# Substitutions in a minibinder against Paenibacillus methylmalonyl-CoA mutase

The target is methylmalonyl-CoA mutase from Paenibacillus, possibly a single domain of it.

Target sequence: MNSTHPGFGSETKRPPTVLIAKCGLDGHDRGALVVARGLREEGFAVFYTGIRRTPEEVARQAVDVAADCVGLSSLAGAHLTIVPRLVDALRDAGWRGLLVVGGIIPAADEPALRATGVAAVFRPHQRVSEAAAFLRDALHTANGIFGENEVG

Starting binder sequence: PPIRQEGPISYDDFMELLRELKRRGVSARAELRREFRAFLRTQGMDLPADSEELSRLFQLFLMIYRRFAAQ

The predicted pose of the binder on its target:
């Protein structure tokens, strides 16, 4: 059995961790759960907020589970309102990590989302393996920049 | 009817686990691992006791629990 997960770190570490979030009045979570399953298959630890969370609740949860990445699953129209609030809530909670947005996001809206600090936008036609590859690369770079404190 | 899903860990259920383990004063690593494995089964993750995936997830769980229990 291969004792090292391919494509992730050369040493024993906890898995990279993603919190998948649904904010606002959006009650549709089937797509979020499919993404979550795909990310788990790619070696991530994946937590799910449940539906209809406030940005402040999501930020608290991200801290509580030590998320490296928050993935907001959004339907069209809500993202321009919810994402800036979520960015502010995450910052106010002292959370550091990658915020990504997935779902039905018009291409014309992507510059505005990136201006708030969103690291990537993923659309329904993209495979979960593409998102996983992006996250691995981005988190590897971030770990090298941040420098981790080891706790023995 | 709902069936077991291989998917994410519910945040709410995870926090309930942490609170329960803290209330019970569970601190032995072997007991924490057994409890966490049983919890993962409730989340649709039926991992063998000796699996590498369980071991990696358990490292995350331990980091979180030790921080949580110390509060």
């Amino acid at each position: 059995m291969n004792s090292t997960h391919p494509g992730f770190g050369s040493e024993t570490k906890r898995p990279p961790t993603v919190l998948i979030a649904k904010c606002g009045l959006d009650g549709h979570d089937r797509g979020a759960l499919v993404v979550a399953r795909g990310l788990r298959e790619e070696g991530f630890a994946v937590f799910y907020t449940g539906i209809r969370r406030t940005p402040e609740e999501v930020a608290r949860q991200a801290v509580d589970v030590a998320a490296d990445c928050v993935g907001l699953s959004s339907l069209a129209g809500a993202h321009l309102t919810i994402v800036p609030r979520l960015v502010d809530a995450l910052r106010d909670a002292g959370w550091r990590g990658l915020l990504v947005v997935g779902g039905i996001i018009p291409a014309a809206d992507e510059p505005a989302l990136r201006a708030t600090g969103v690291a990537a936008v993923f659309r329904p036609h993209q495979r979960v393996s593409e998102a996983a590859a992006f996250l691995r690369d981005a988190l590897h770079t971030a770990n090298g920049i941040f420098g981790e404190n080891e706790v023995g | 009817p709902p069936i077991r899903q291989e998917g994410p860990i519910s945040y709410d259920d995870f926090m309930e686990l942490l609170r329960e383990l803290k209330r019970r004063g569970v601190s032995a690593r072997a007991e924490l691992r057994r409890e966490f494995r049983a919890f993962l089964r409730t989340q649709g993750m039926d991992l063998p006791a000796d699996s590498e995936e369980l071991s990696r997830l358990f490292q995350l769980f331990l980091m979180i629990y030790r921080r949580f229990a110390a509060q």

All structures and binding effects described here are computed, not measured.

## Trial 1: Leu57→Ile + Ile64→Lys

In helix 3 of the starting binder, the first incumbent, Leu57 rests against target Ala45 and Ile64 against target Val65. The variant is predicted to be a severely compromised binder and is dropped. Ile57 only grazes target Pro15 and Ala45, while Lys64 trades Val65 for contact with target Asp64 and hydrogen bonds to the Val63 and Asp64 backbone. Binder Met15 and Met63 also lose their contacts. The new polar bonds probably cannot replace the lost nonpolar packing, though neither substitution is isolated.

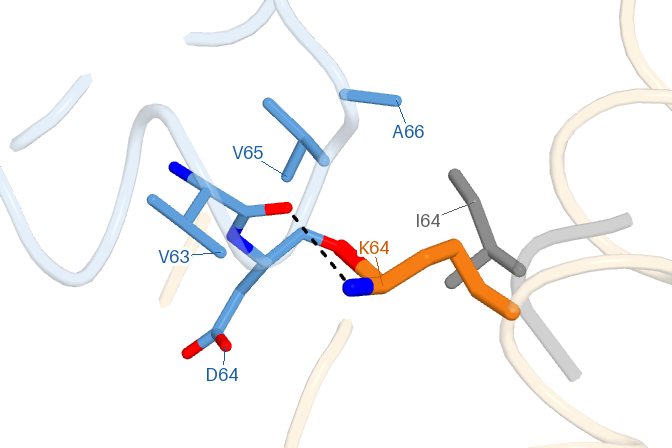
Ile64→Lys near target Val63, Asp64, Val65 and Ala66, with the old side chain gray, the new one orange and target residues blue. Dashes in these pictures mark polar contacts in a single prediction; some don't hold up in repeat predictions, and the text doesn't count them.

## Trial 2: Ser55→Asn

Binder Ser55, in helix 3, has no consistent contact with the target. Following Ser55→Asn, the modelled complex shows greatly impaired binding, and serine stays. The variant cannot be placed reliably on the target. The contacts do not explain this, although asparagine may suit the helix poorly.

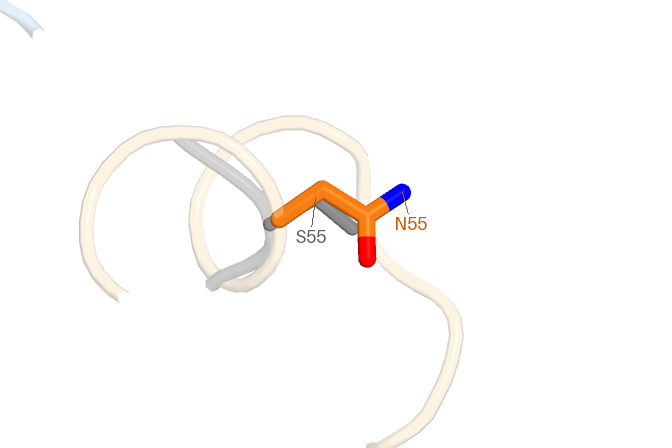
Ser55→Asn overlaid on the incumbent's pose, with no target residue near enough to draw.

## Trial 3: Ile64→Leu + Arg67→Gln

Binder Ile64 lies against target Val65, and Arg67, also in helix 3, hydrogen-bonds to the backbone of target Val63 and Asp64. For this pair, predicted binding is much lower, and the incumbent stands. No dependable binding mode emerges. Leucine branches differently from isoleucine, and glutamine lacks arginine's reach and charge, so either could loosen this end of the helix.

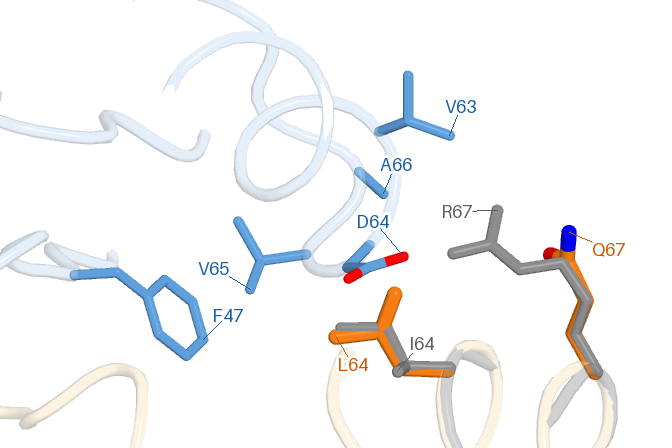
Arg67→Gln + Ile64→Leu overlaid on the incumbent's pose, near target Phe47, Val63, Asp64 and Val65.

## Trial 4: Arg56→Ala

Binder Arg56, in helix 3, brushes the target loop residues Lys13, Arg14 and Pro15. Should Arg56→Ala be made, recognition of the target is expected to improve, and this variant becomes the incumbent. Ala56 makes similarly faint contact with those residues and with target Thr12. With no firm contact gained, the likely benefit is removal of a positive charge beside the positive Lys13 and Arg14.

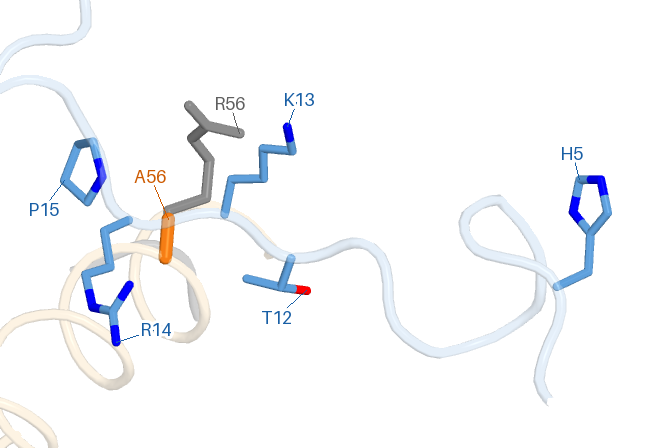
Arg56→Ala beside target Thr12, Lys13, Arg14 and Pro15.

## Trial 5: Glu6→Thr + Tyr11→Arg

Binder loop residue Glu6, salt-bridged to target Arg40 in the starting design, now only skims Arg37 and Arg40. Binder Tyr11, in helix 1, hydrogen-bonds backbone to backbone with target Tyr48, lies against Gln61, Asp64 and Val65, and hydrogen-bonds to Asp64. Given both substitutions, the binder is predicted to bind far worse, so neither is kept. Its position on the target becomes uncertain. Loss of the well-seated aromatic ring is a plausible cause, but Thr6 may contribute.

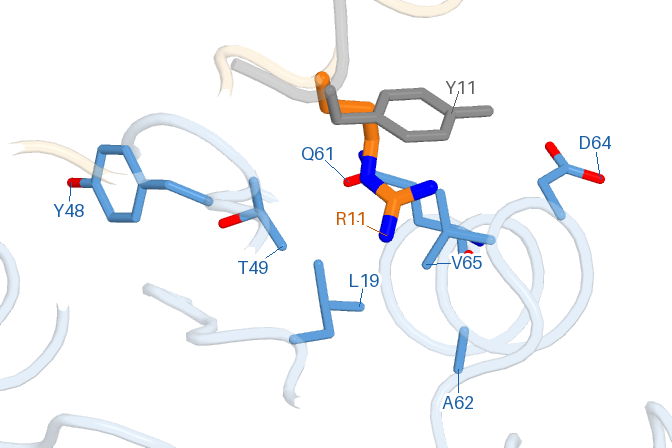
Tyr11→Arg overlaid on the incumbent's pose, among target Tyr48, Gln61, Asp64 and Val65.

## Trial 6: Glu6→Asp

Binder Glu6 lies at the fringe of target Arg37 and Arg40. Variant Glu6→Asp behaves in the prediction much like the incumbent, which is retained. Asp6 keeps the negative charge and a faint contact with Arg37 alone. Shortening a side chain so loosely engaged apparently costs little.

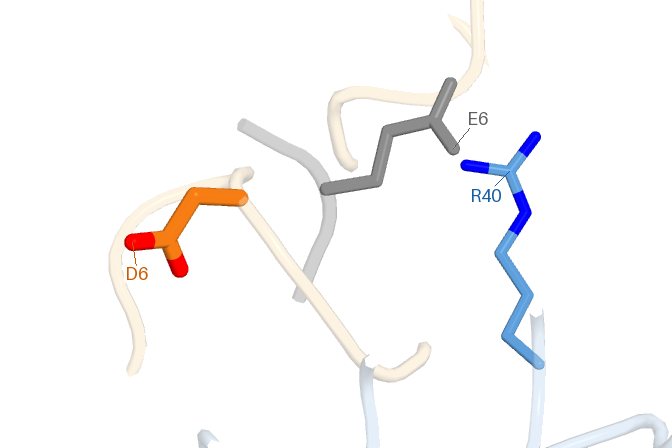
Glu6→Asp near target Arg40.

## Trial 7: Glu53→Lys

Binder Glu53, in helix 3, forms a salt bridge with target Arg40. Following Glu53→Lys, the complex shows sharply impaired predicted binding, and glutamate stays. Lys53 finds no lasting partner, the binder settles in a different position, and binder Gln59 loses target Thr12. Charge reversal probably turns an attraction to Arg40 into a repulsion.

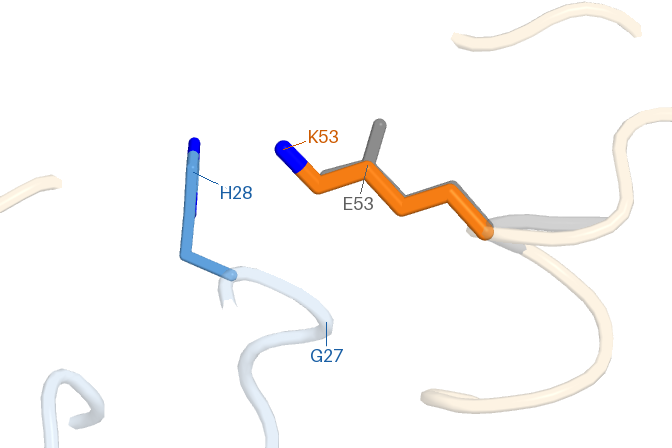
Glu53→Lys with the incumbent overlaid on the new pose, near target Gly27 and His28.

## Trial 8: Gln5→Leu

Binder Gln5, in the N-terminal loop, makes no persistent target contact. For Gln5→Leu, computed binding is essentially steady, and the incumbent is unchanged. Leu5 is equally unengaged, so the added hydrophobic surface seems to have nothing to bury itself against.

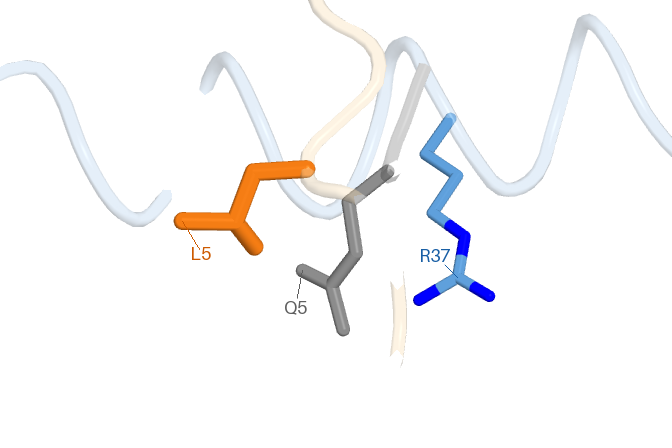
Gln5→Leu near target Arg37.

## Trial 9: Tyr11→Glu

Binder Tyr11 pairs with the backbone of target Tyr48, covers Gln61, Asp64 and Val65, and hydrogen-bonds to Asp64. Should Tyr11→Glu be made, recognition is predicted to deteriorate severely, so tyrosine is retained. The variant has no well-defined placement. Glutamate may be repelled by target Asp64, but the variant with positive Arg11 also fared badly, which suggests that the tyrosine ring and hydroxyl matter more than the replacement's charge.

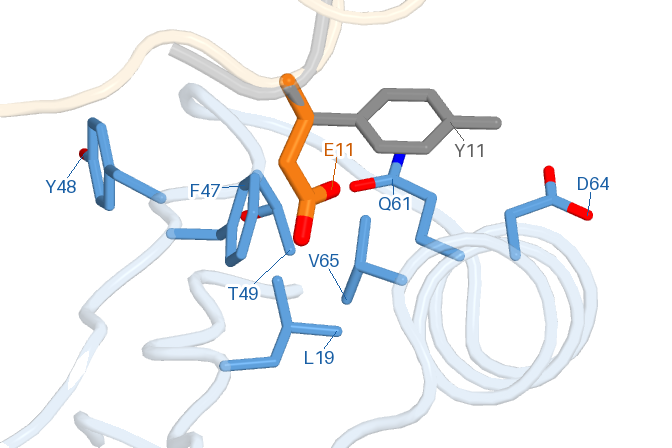
Tyr11→Glu overlaid on the incumbent's pose, among target Phe47, Tyr48, Gln61, Asp64 and Val65.

## Trial 10: Glu6→Asp + Ile9→Lys

Binder Glu6 skims target Arg37 and Arg40. Binder Ile9, in the same loop, forms backbone hydrogen bonds with target strand residues Val46 and Tyr48 and leans on Phe47. With this pair, the binder is expected to bind much worse, and the variant is discarded.

The binder moves, leaving Asp6 unengaged and Lys9 just reaching Tyr48. Binder Ser10 gains a hydrogen bond to the Tyr48 backbone, but binder Pro8 loses target Ala36 and Val46, and the Glu53 salt bridge breaks. Because Glu6→Asp alone was neutral, lysine is the likely cause: a charge against Phe47 may unseat the backbone pairing.

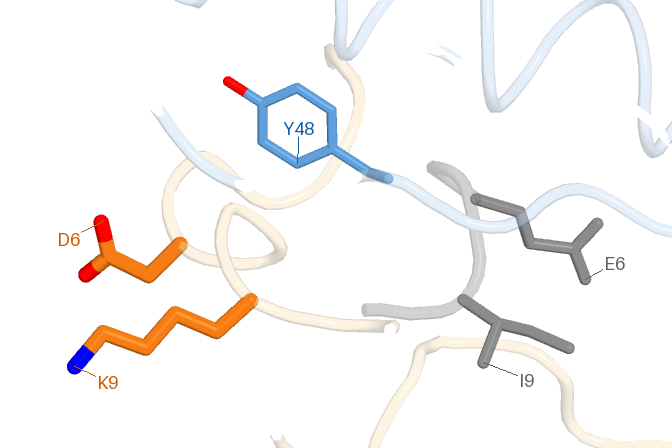
Ile9→Lys + Glu6→Asp with the incumbent overlaid on the new pose, near target Tyr48.

## Trial 11: Gln5→Asn + Ser10→Trp

In the binder's N-terminal loop, Gln5 has no regular partner and Ser10 lightly touches target Tyr48. The variant is predicted to be an improved binder and becomes the incumbent, carrying Ala56 forward. Asn5 remains unengaged, Trp10 lies against target Leu33 and Tyr48, and binder Ala56 now sits firmly against target Pro15. A large indole covering nonpolar surface that serine could not reach is a plausible explanation, although neither substitution is tested alone.

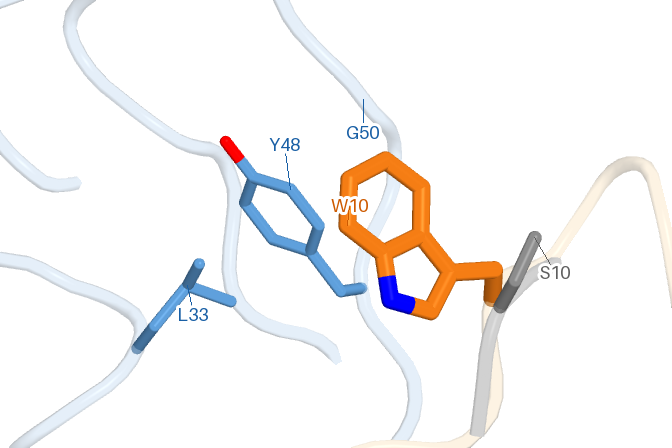
Ser10→Trp beside target Leu33, Tyr48 and Gly50.

## Trial 12: Glu6→Gln

Binder Glu6 still makes only glancing contact with target Arg37 and Arg40. Following Glu6→Gln, the modelled complex shows roughly unchanged binding, and the substitution is not adopted. Gln6 grazes Arg37. Together with the aspartate result, this suggests that neither the charge nor the exact length of Glu6 is critical.

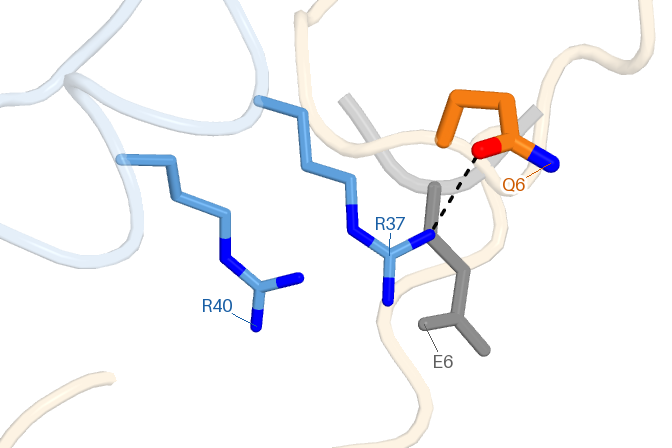
Glu6→Gln near target Arg37 and Arg40.

## Trial 13: Pro8→Ile

Binder loop residue Pro8 nestles among target Leu33, Ala36, Val46 and Tyr48. For Pro8→Ile, predicted binding holds about level, and proline stays. Ile8 keeps Ala36, Val46 and Tyr48, while target Leu33 loses contact with this position and with binder Trp10 and meets binder Glu6 instead. The site appears to need nonpolar bulk more than proline's rigid ring.

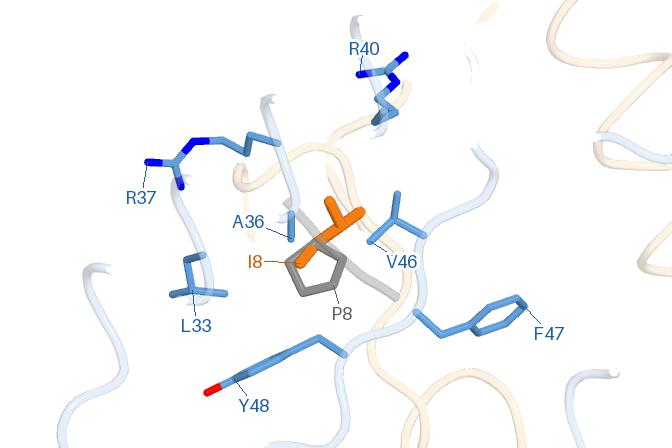
Pro8→Ile among target Leu33, Ala36, Val46 and Tyr48.

## Trial 14: Pro8→Val + Met15→Tyr

Binder Pro8 contacts target Leu33, Ala36, Val46 and Tyr48, and Met15, in helix 1, rests on target Asp64. Should both substitutions be made, recognition is expected to continue largely unaltered, so the incumbent remains. Val8 contacts target Ala36 and Arg37, and Tyr15 has no stable partner. Binder Glu6 gains target Leu33, and the backbone of binder Gly7 hydrogen-bonds to target Arg40. These gains may offset the losses, or the lost contacts may matter little.

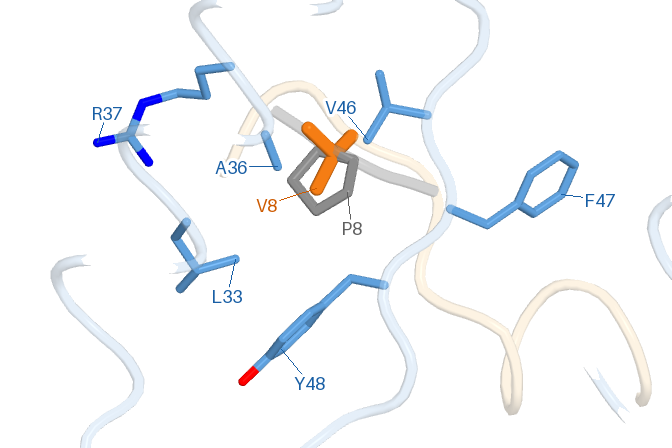
Pro8→Val near target Leu33, Ala36, Arg37, Val46 and Tyr48.

## Trial 15: Phe14→Asp + Leu60→Ser

Binder Phe14, in helix 1, lies against target Phe47 and Val65, and Leu60, in helix 3, against target Thr17 and Phe47. Given this pair, the binder will likely bind far worse according to the prediction, and both original residues stay. No reliable arrangement of the complex is found. Small polar side chains probably strip the hydrophobic cover from Phe47 and may destabilize the binder itself, but their separate effects are unknown.

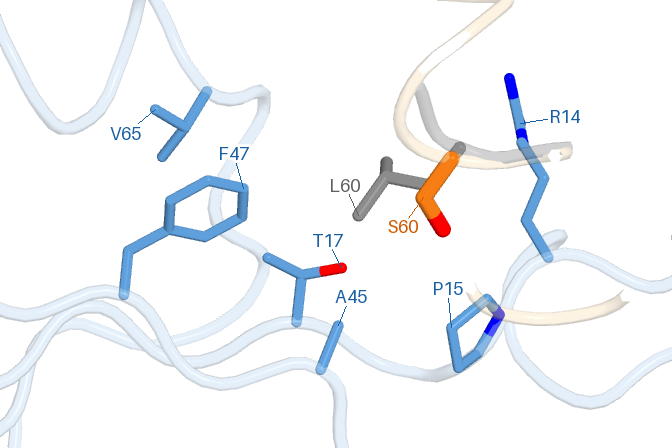
Leu60→Ser overlaid on the incumbent's pose, near target Arg14, Pro15, Thr17 and Phe47.

## Trial 16: Ile9→Met + Ala56→Leu

Binder Ile9 pairs with the backbone of target Val46 and Tyr48 and contacts Phe47, while binder Ala56 abuts target Pro15. The variant is predicted to be about equivalent to the incumbent and is not carried forward. Met9 preserves both the pairing and the Phe47 contact, and Leu56 skims target Lys13 and Pro15. Position 9 thus seems to accept another nonpolar residue. Tolerance of leucine at 56 fits the idea that arginine's drawback was charge more than size.

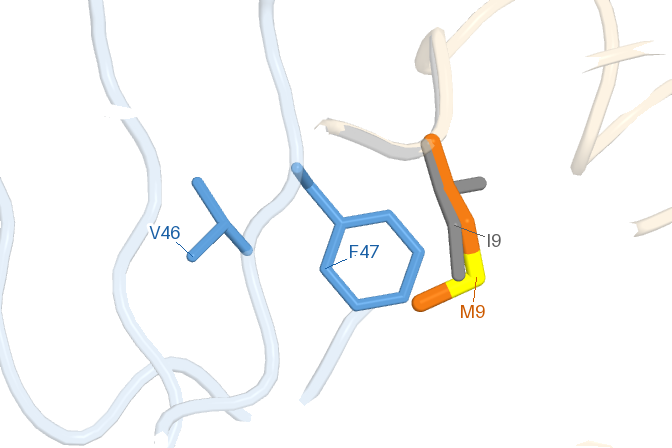
Ile9→Met beside target Val46 and Phe47.

## Trial 17: Leu47→Ile + Glu53→Arg

Binder loop residue Leu47 grazes target Arg40, with which binder Glu53 forms its salt bridge. Following these substitutions, the complex shows heavily impaired predicted binding, and the incumbent stands. The binder is displaced, Ile47 loses contact, and Arg53 makes only a marginal approach to Arg40. The resemblance to Glu53→Lys points to charge reversal, though an effect of Ile47 is not excluded.

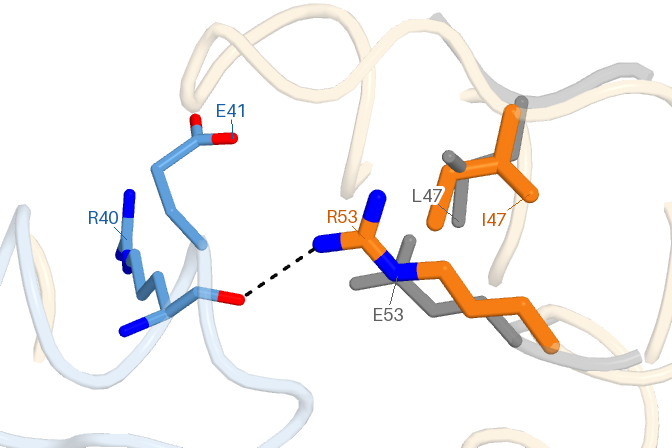
Glu53→Arg + Leu47→Ile with the incumbent overlaid on the new pose, near target Arg40 and Glu41.

## The final design and what the target favors

The best design overall is that of trial 11, carrying Gln5→Asn + Ser10→Trp + Arg56→Ala. It is predicted to bind far better than the starting design, and its interface is modelled with confidence.

Final binder sequence: PPIRNEGPIWYDDFMELLRELKRRGVSARAELRREFRAFLRTQGMDLPADSEELSALFQLFLMIYRRFAAQ

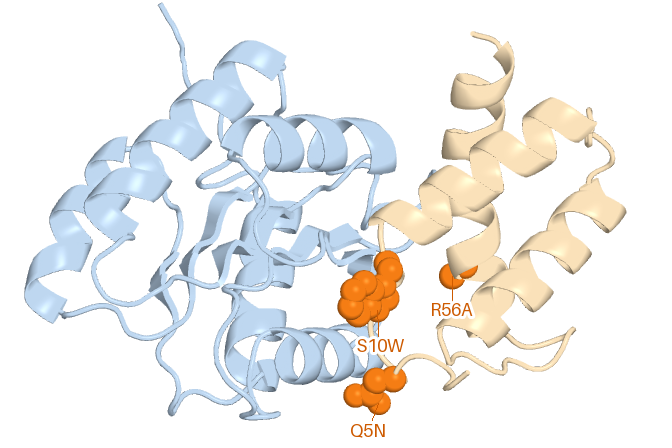
The final complex, with the target pale blue, the binder pale orange and side chains that differ from the start as orange spheres.

The predictions favor a binder that pairs with the target strand at Val46 and Tyr48 and surrounds Phe47 with nonpolar side chains. In the binder, this means isoleucine or methionine at 9, phenylalanine at 14 and leucine at 60, with Leu57 and Ile64 covering target Ala45 and Val65. The neighbouring target surface around Leu33, Ala36 and Tyr48 suits a compact nonpolar residue at binder position 8 and probably tryptophan at 10.

Binder Tyr11 is favored against target Gln61, Asp64 and Val65, as is glutamate at binder position 53 opposite target Arg40. Binder Asp12 also forms a salt bridge, with target Arg53, but is untested. Binder position 56 does best uncharged, whereas positions 5 and 6 tolerate some variation.

The predictions argue against positive charge at binder positions 53 and 56, charged residues at 9 and 11, and asparagine at 55. On the less direct evidence of paired substitutions, they also disfavor polar replacements at 14, 60 and 64.